Interviewer: The target is a PRD domain-containing protein from Actinomycetes.

Target sequence: MEEELEEKLALRIQLFRESGQVRAEVAEFVEGELRRLARAGLPVSEETAGMLTSHLMMALNRLLNGESLEDPAAGDQMAAELAARPGAVRLARQMSVRAEQALGTAPLPEAETGYLAMHLAVLAQRGPAAGAGEGVREGTPVQQNGEQP

Starting minibinder: NKLTFFEIIEGFNYFYDELYKDGNKELMKEFEKFIKRVKSDLPDDDFKSLLSQASDIFKSLALMKKAQ

Predicted complex (target, then binder):
């Protein structure tokens, strides 16, 4: 009964996995995260999240391979922009923690987490729920006015 | 008016999507101009950190187009 990812987005993930661009566990983790974002009400499709999906897979795969060499602090401009987007920062940090647990990696570098937060902020702005923010469906039991069809 | 990081990521998403759907030489030139604008608007260290984003875009586009 699990809702499927949009077909084109699922194909993207499969291509990265089958081409050897990312490890299977990275592809599986990212699939799960995309479903989590969709359930939170974010617009997750190939059109809206294709680049985010590819970037996240590649960034995590680099981390697993030990290819993330620097851990620089975010610059002043990035920090200021992130301060204006605490919801996106929270989502990115939660995703990073889940990645550490699921993949056994080090934390994402702070700069990478900042870029992830920016990607999530852009994603949230692109969909029909752009004005609503996050978490709109969970915890709301019913949308019924007591009328019949 | 210099680009913000939010606008840069927004632009990357736009060009990525459009190039994947119906890429052509004109659109690729527009994307290259966007990258040059980003380089000119950011300090060298910030642009270097963005290069992994750009590299991911090009690798992803190449992979997806090859599969089409």
């Amino acid at each position: 009964m699990e809702e499927e990812l949009e077909e084109k987005l699922a194909l993207r993930i499969q291509l990265f996995r089958e081409s050897g661009q990312v490890r299977a566990e990275v592809a599986e983790f990212v699939e799960g995260e995309l479903r989590r974002l969709a359930r939170a009400g974010l617009p997750v499709s190939e059109e809206t999240a294709g680049m985010l999906t590819s970037h996240l897979m590649m960034a995590l795969n680099r981390l697993l391979n030990g290819e993330s060499l620097e851990d620089p602090a975010a610059g002043d401009q990035m920090a200021a922009e992130l301060a204006a987007r605490p919801g996106a920062v929270r989502l990115a940090r939660q995703m990073s923690v889940r990645a550490e647990q699921a993949l056994g990696t080090a934390p994402l570098p702070e700069a990478e987490t900042g870029y992830l937060a920016m990607h999530l902020a852009v994603l949230a702005q692109r969909g029909p729920a752009a004005g609503a923010g996050e978490g709109v469906r969970e915890g709301t039991p019913v949308q019924q006015n007591g009328e019949q069809p | 008016n210099k680009l913000t990081f939010f606008e840069i990521i927004e632009g990357f998403n736009y060009f990525y999507d459009e190039l994947y759907k119906d890429g052509n030489k004109e659109l690729m030139k527009e994307f290259e101009k966007f990258i040059k604008r980003v380089k000119s608007d950011l300090p060298d260290d910030d642009f270097k950190s963005l290069l992994s984003q750009a590299s991911d875009i090009f690798k992803s586009l190449a992979l997806m187009k090859k599969a089409q």

All structures and outcomes here are computed predictions about the interface, not measurements.

Binder Thr4, in a loop, rests against target Glu81. Is the Thr4Tyr variant a poorer binder than the starting design?

Designer: Yes, it is predicted to be poorer, so Thr4 stays. Tyrosine still touches Glu81, but binder Phe12 loses contact with target Met51. The bulky ring may disturb how the adjoining helix sits, though the local contacts offer no clear explanation.

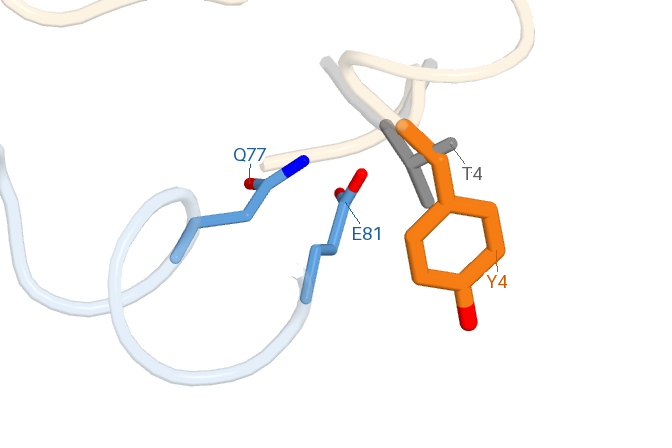
Thr4Tyr beside target Gln77 and Glu81, with the old side chain in gray, the new one in orange and target residues in blue. The close-ups each come from a single predicted structure, whose polar contacts are dashed; the text goes by what most predictions agree on, which may be fewer bonds.

Interviewer: Binder Phe5, in helix 1, touches target Gln77, Met78, Glu81, Tyr115 and Met118, and its backbone hydrogen-bonds to Glu81. Does Phe5Val give better affinity?

Designer: No, predicted affinity is about equal, and Phe5 is kept. Valine gives up Gln77 and Tyr115 but retains the rest, including the backbone bond. A smaller hydrophobic side chain seems sufficient here.

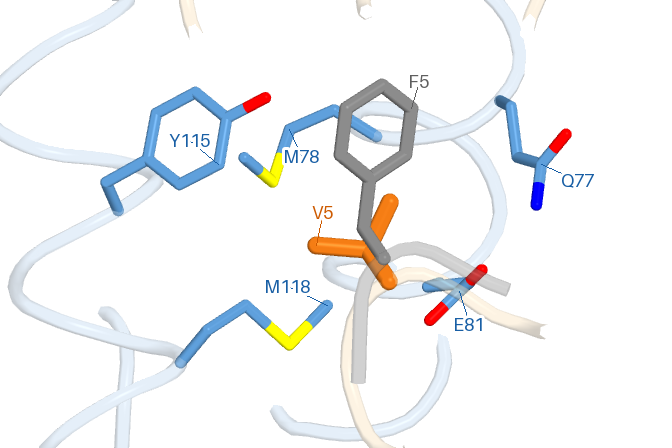
Phe5Val with target Gln77, Met78, Glu81, Tyr115 and Met118.

Interviewer: Next door, binder Phe6 lies against target Arg85, Met118, Ala121, Val122 and Gln125, with a backbone hydrogen bond to Glu81. Explain what Phe6Ser does to binding.

Designer: It greatly impairs predicted binding. Serine keeps the backbone bond and hydrogen-bonds to Gln125, but the ring's packing is gone, and binder Ile9 also loses target Met118. A small polar group probably cannot cover this largely hydrophobic patch.

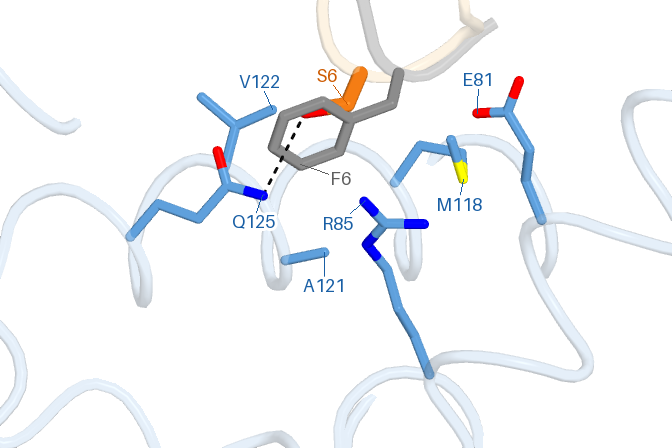
Phe6Ser among target Glu81, Arg85, Met118, Ala121, Val122 and Gln125.

Interviewer: So binder Phe6 still covers that patch. What happens if we go with Phe6Asp?

Designer: Modelled binding gets far weaker. The binder cannot be placed reliably, so I can't describe new contacts. Burying a carboxylate against nonpolar side chains would likely be costly, even with target Arg85 nearby.

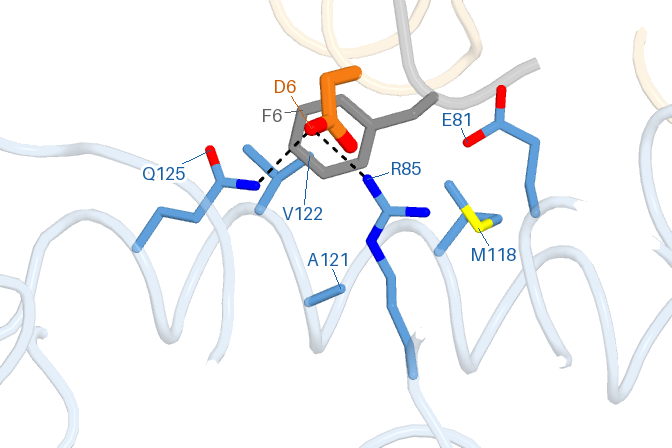
Phe6Asp with target Arg85, Met118, Ala121 and Val122.

Interviewer: Claim: Phe6Thr, replacing the same ring on the patch around target Met118, makes a better binder than the best design so far. Agree or disagree?

Designer: Disagree; it is predicted to bind worse. Threonine touches only target Val122 and loses the backbone bond to Glu81. New polar contacts appear elsewhere, including a salt bridge from binder Lys48 to target Glu70. Those, or threonine's methyl group, may explain why it suffers less than serine.

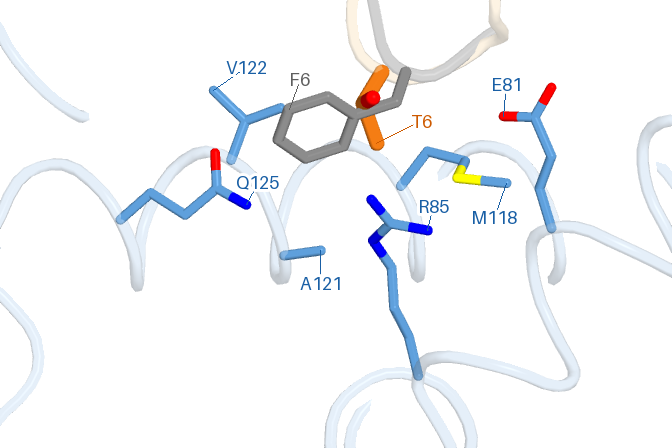
Phe6Thr near target Glu81, Met118 and Val122.

Interviewer: Phe6Lys puts a long, positively charged chain where the binder's ring meets target Arg85, Met118 and their neighbours. Is that variant a poorer binder?

Designer: Yes, far poorer in the prediction, so Phe6 remains. Lysine keeps the backbone bond to target Glu81 and hydrogen-bonds to Gln125 without reproducing the packing. As with serine, a polar contact seems a poor exchange for hydrophobic coverage.

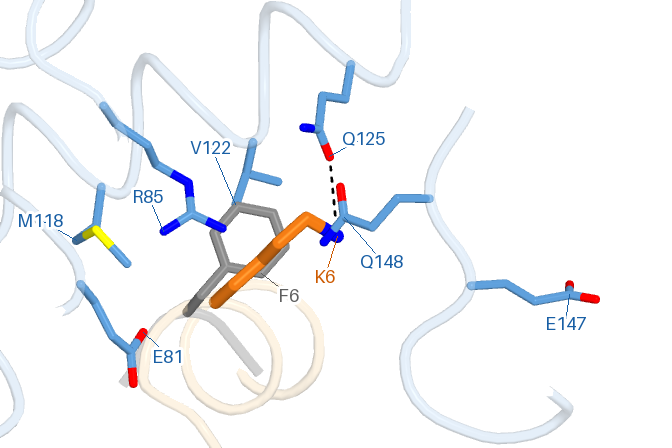
Phe6Lys with target Glu81, Arg85, Met118, Val122 and Gln125.

Interviewer: In helix 3, binder Asp56 hydrogen-bonds to target His55, touches Met58 and forms a salt bridge with Arg62. Does Asp56Phe give better affinity?

Designer: No, computed affinity is about the same, and Asp56 stays. The ring lies against His55 and Met58, while binder Lys59 gains target Gln21 and some packing elsewhere is lost. The new nonpolar contact may roughly repay the missing polar bonds.

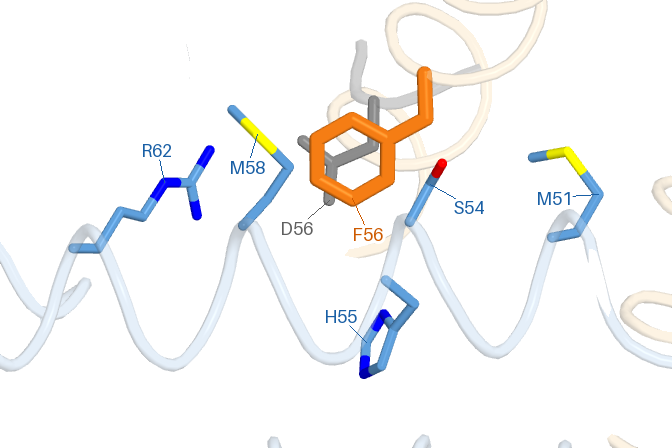
Asp56Phe beside target His55, Met58 and Arg62.

Interviewer: Return to binder Phe6, on target Arg85, Met118, Ala121, Val122 and Gln125. Explain what Phe6Leu does.

Designer: It impairs modelled binding and is not kept. Leucine holds Arg85, Ala121, Val122 and the backbone bond, but misses Met118 and Gln125. Hydrophobicity alone appears insufficient; the ring's breadth probably matters too.

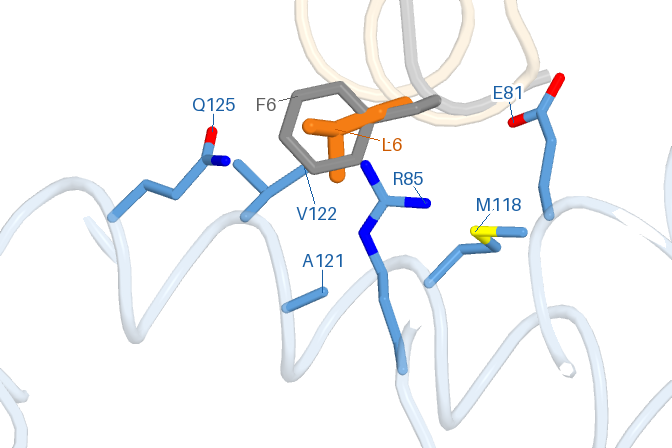
Phe6Leu among target Arg85, Met118, Ala121, Val122 and Gln125.

Interviewer: Binder Gln53, in helix 3, hydrogen-bonds to target His55 and His119 and rests against His55 and Tyr115. What happens with Gln53Leu?

Designer: Binding is expected to weaken, so the starting design is still the best so far. Leucine touches only His55, and its side chain cannot hydrogen-bond. Bonds gained elsewhere, such as binder Ser52 to target Glu112, apparently don't compensate. The histidines seem to favor a polar partner here.

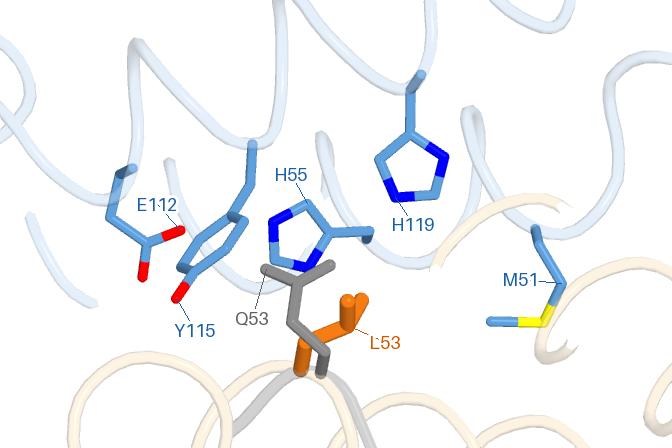
Gln53Leu with target His55, Glu112, Tyr115 and His119.

Interviewer: Binder Asp56 still engages target His55, Met58 and Arg62. Claim: the Asp56Trp variant is a better binder. Agree or disagree?

Designer: Disagree; the prediction is worse, and Asp56 remains. Tryptophan keeps only Met58. Binder Tyr16 gains a hydrogen bond to target Glu46, while binder Ser49 loses its bond to target Tyr115. Unlike phenylalanine, this larger ring surrenders the polar bonds without settling against His55, which may account for the difference.

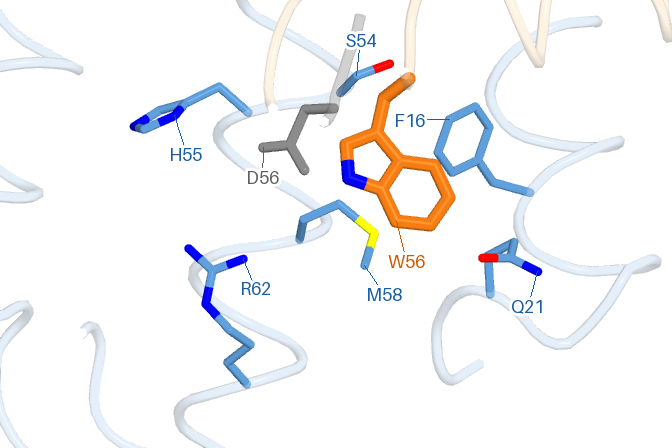
Asp56Trp near target His55, Met58 and Arg62.

Interviewer: Binder Ala54, in helix 3, has no consistent contact with the target. Is the Ala54Ile variant a poorer binder?

Designer: No, it is predicted to bind better and becomes the best design so far. Isoleucine reaches target Met51, and the added hydrophobic bulk plausibly fills space that alanine leaves open. Other changes may contribute: binder Tyr16 hydrogen-bonds to target Ser54, and binder Ile57 gains target His55 as binder Gln53 loses it.

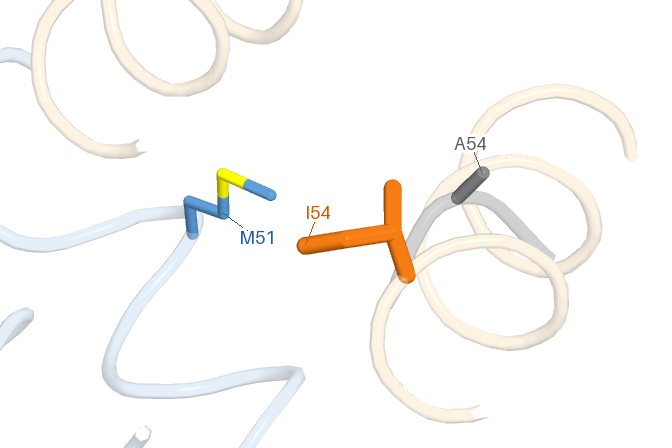
Ala54Ile beside target Met51.

Interviewer: In that design, binder Ile57, also in helix 3, touches target Met51 and His55. Does Ile57Lys give better affinity?

Designer: No, predicted affinity is far poorer, so Ile57 stays. Lysine keeps Met51 but loses His55, and the binder shifts on the target, with binder Tyr16 losing target Gly50 and Ser54. A charge is probably hard to accommodate in the nonpolar packing around that methionine.

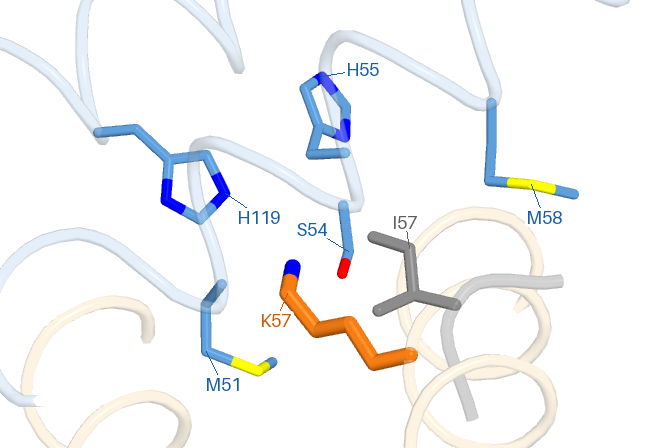
Ile57Lys with target Met51, Ser54, His55, Met58 and His119.

Interviewer: Binder Phe12 meets target Met51 from helix 1. Explain what Phe12Ile does to binding.

Designer: It enhances predicted binding and is carried forward with Ala54Ile. The new side chain only grazes Met51, and binder Ile54 loses that contact. However, the binder repositions: its Asp17 forms a salt bridge with target Arg126, its Gln53 again hydrogen-bonds to target His55, and its Phe6 gains contact with target Met118. Removing the ring may let the wider interface seat better.

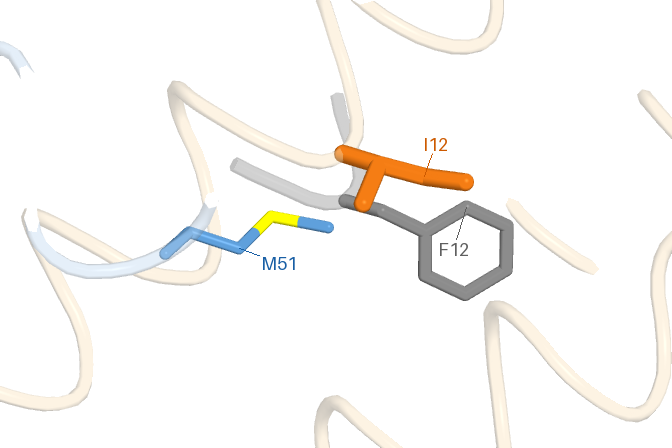
Phe12Ile next to target Met51.

Interviewer: In this new arrangement, binder Phe6 covers target Arg85, Met118, Ala121, Val122 and Gln125. What happens if we go with Phe6Leu here?

Designer: Computed binding gets much weaker, and Phe6 is retained. Leucine again misses Met118 and Gln125, and now also loses the backbone bond to target Glu81. Binder Asp17 loses its salt bridge too. These additional losses may explain the heavier penalty in this design.

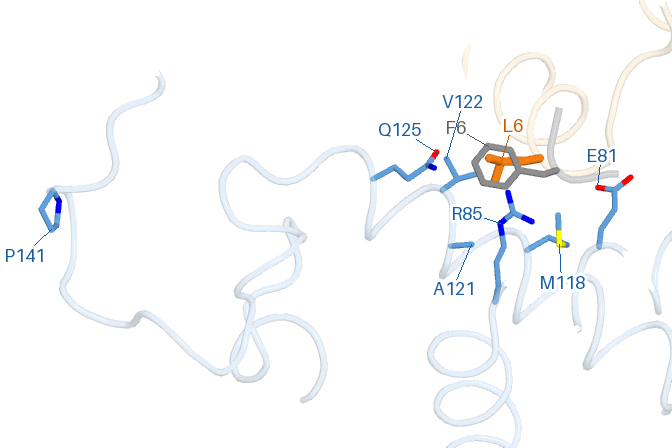
Phe6Leu with target Glu81, Arg85, Met118, Ala121, Val122 and Gln125.

Interviewer: Binder Ile12 just brushes target Met51. Claim: the Ile12Leu variant binds better than the best design so far. Agree or disagree?

Designer: Agree, it is predicted to bind better, and Leu12 is kept. Leucine settles against Met51, while binder Tyr16 gains packing with target Gly50 and binder Asp56 with target His55. Branching farther from the backbone may let leucine reach the methionine better than isoleucine, without phenylalanine's bulk.

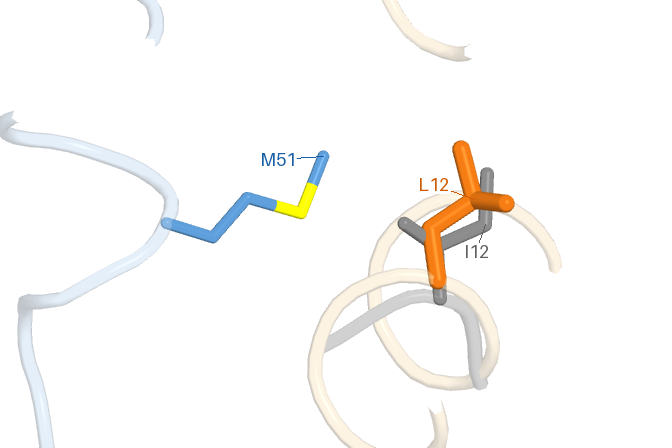
Ile12Leu beside target Met51.

Interviewer: With Leu12 in place, binder Phe6 still spans the patch around target Met118 and bonds through its backbone to target Glu81. Is the Phe6Ser variant a poorer binder in this setting?

Designer: Yes, it is modelled as far poorer and is dropped. Serine makes only glancing contacts, binder Ile9 loses Met118, and binder Asp17 leaves target Arg126 and sits near the like-charged target Glu47. The gains elsewhere apparently cannot replace the ring.

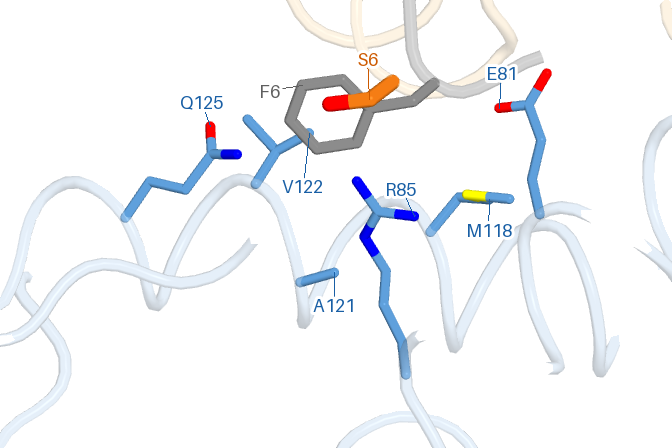
Phe6Ser near target Glu81, Arg85, Met118, Val122 and Gln125.

Interviewer: Which design is best overall?

Designer: The one carrying Ala54Ile and Phe12Leu, the latter reached through isoleucine. It is predicted to bind far better than the start, with a confidently modelled interface.

Its sequence: NKLTFFEIIEGLNYFYDELYKDGNKELMKEFEKFIKRVKSDLPDDDFKSLLSQISDIFKSLALMKKAQ

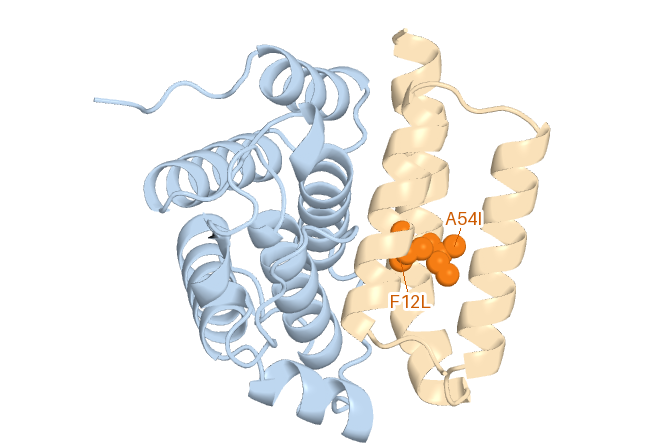
The whole final complex, with the target in pale blue, the binder in pale orange and the substituted side chains, Leu12 and Ile54, as orange spheres.

Interviewer: What does this target want from a binder?

Designer: The predictions favor hydrophobic packing from binder helices 1 and 3, supported by polar bonds. The clearest preference is for binder Phe6 across the patch around target Met118, Ala121 and Val122. Around target Met51, they favor aliphatic binder side chains: leucine at 12 and isoleucine at 54 and 57. Ile54 has no steady target contact in the final model, so its benefit may be indirect.

They also favor binder Gln53 as a hydrogen-bonding partner for target His55 and His119. Binder Asp56 pairs with target Arg62, although phenylalanine does about as well there in the starting design, as does valine at binder position 5.

On the binder, the predictions argue against small, polar or charged residues, and even leucine, at position 6, as well as lysine at 57, leucine at 53, tyrosine at 4 and tryptophan at 56.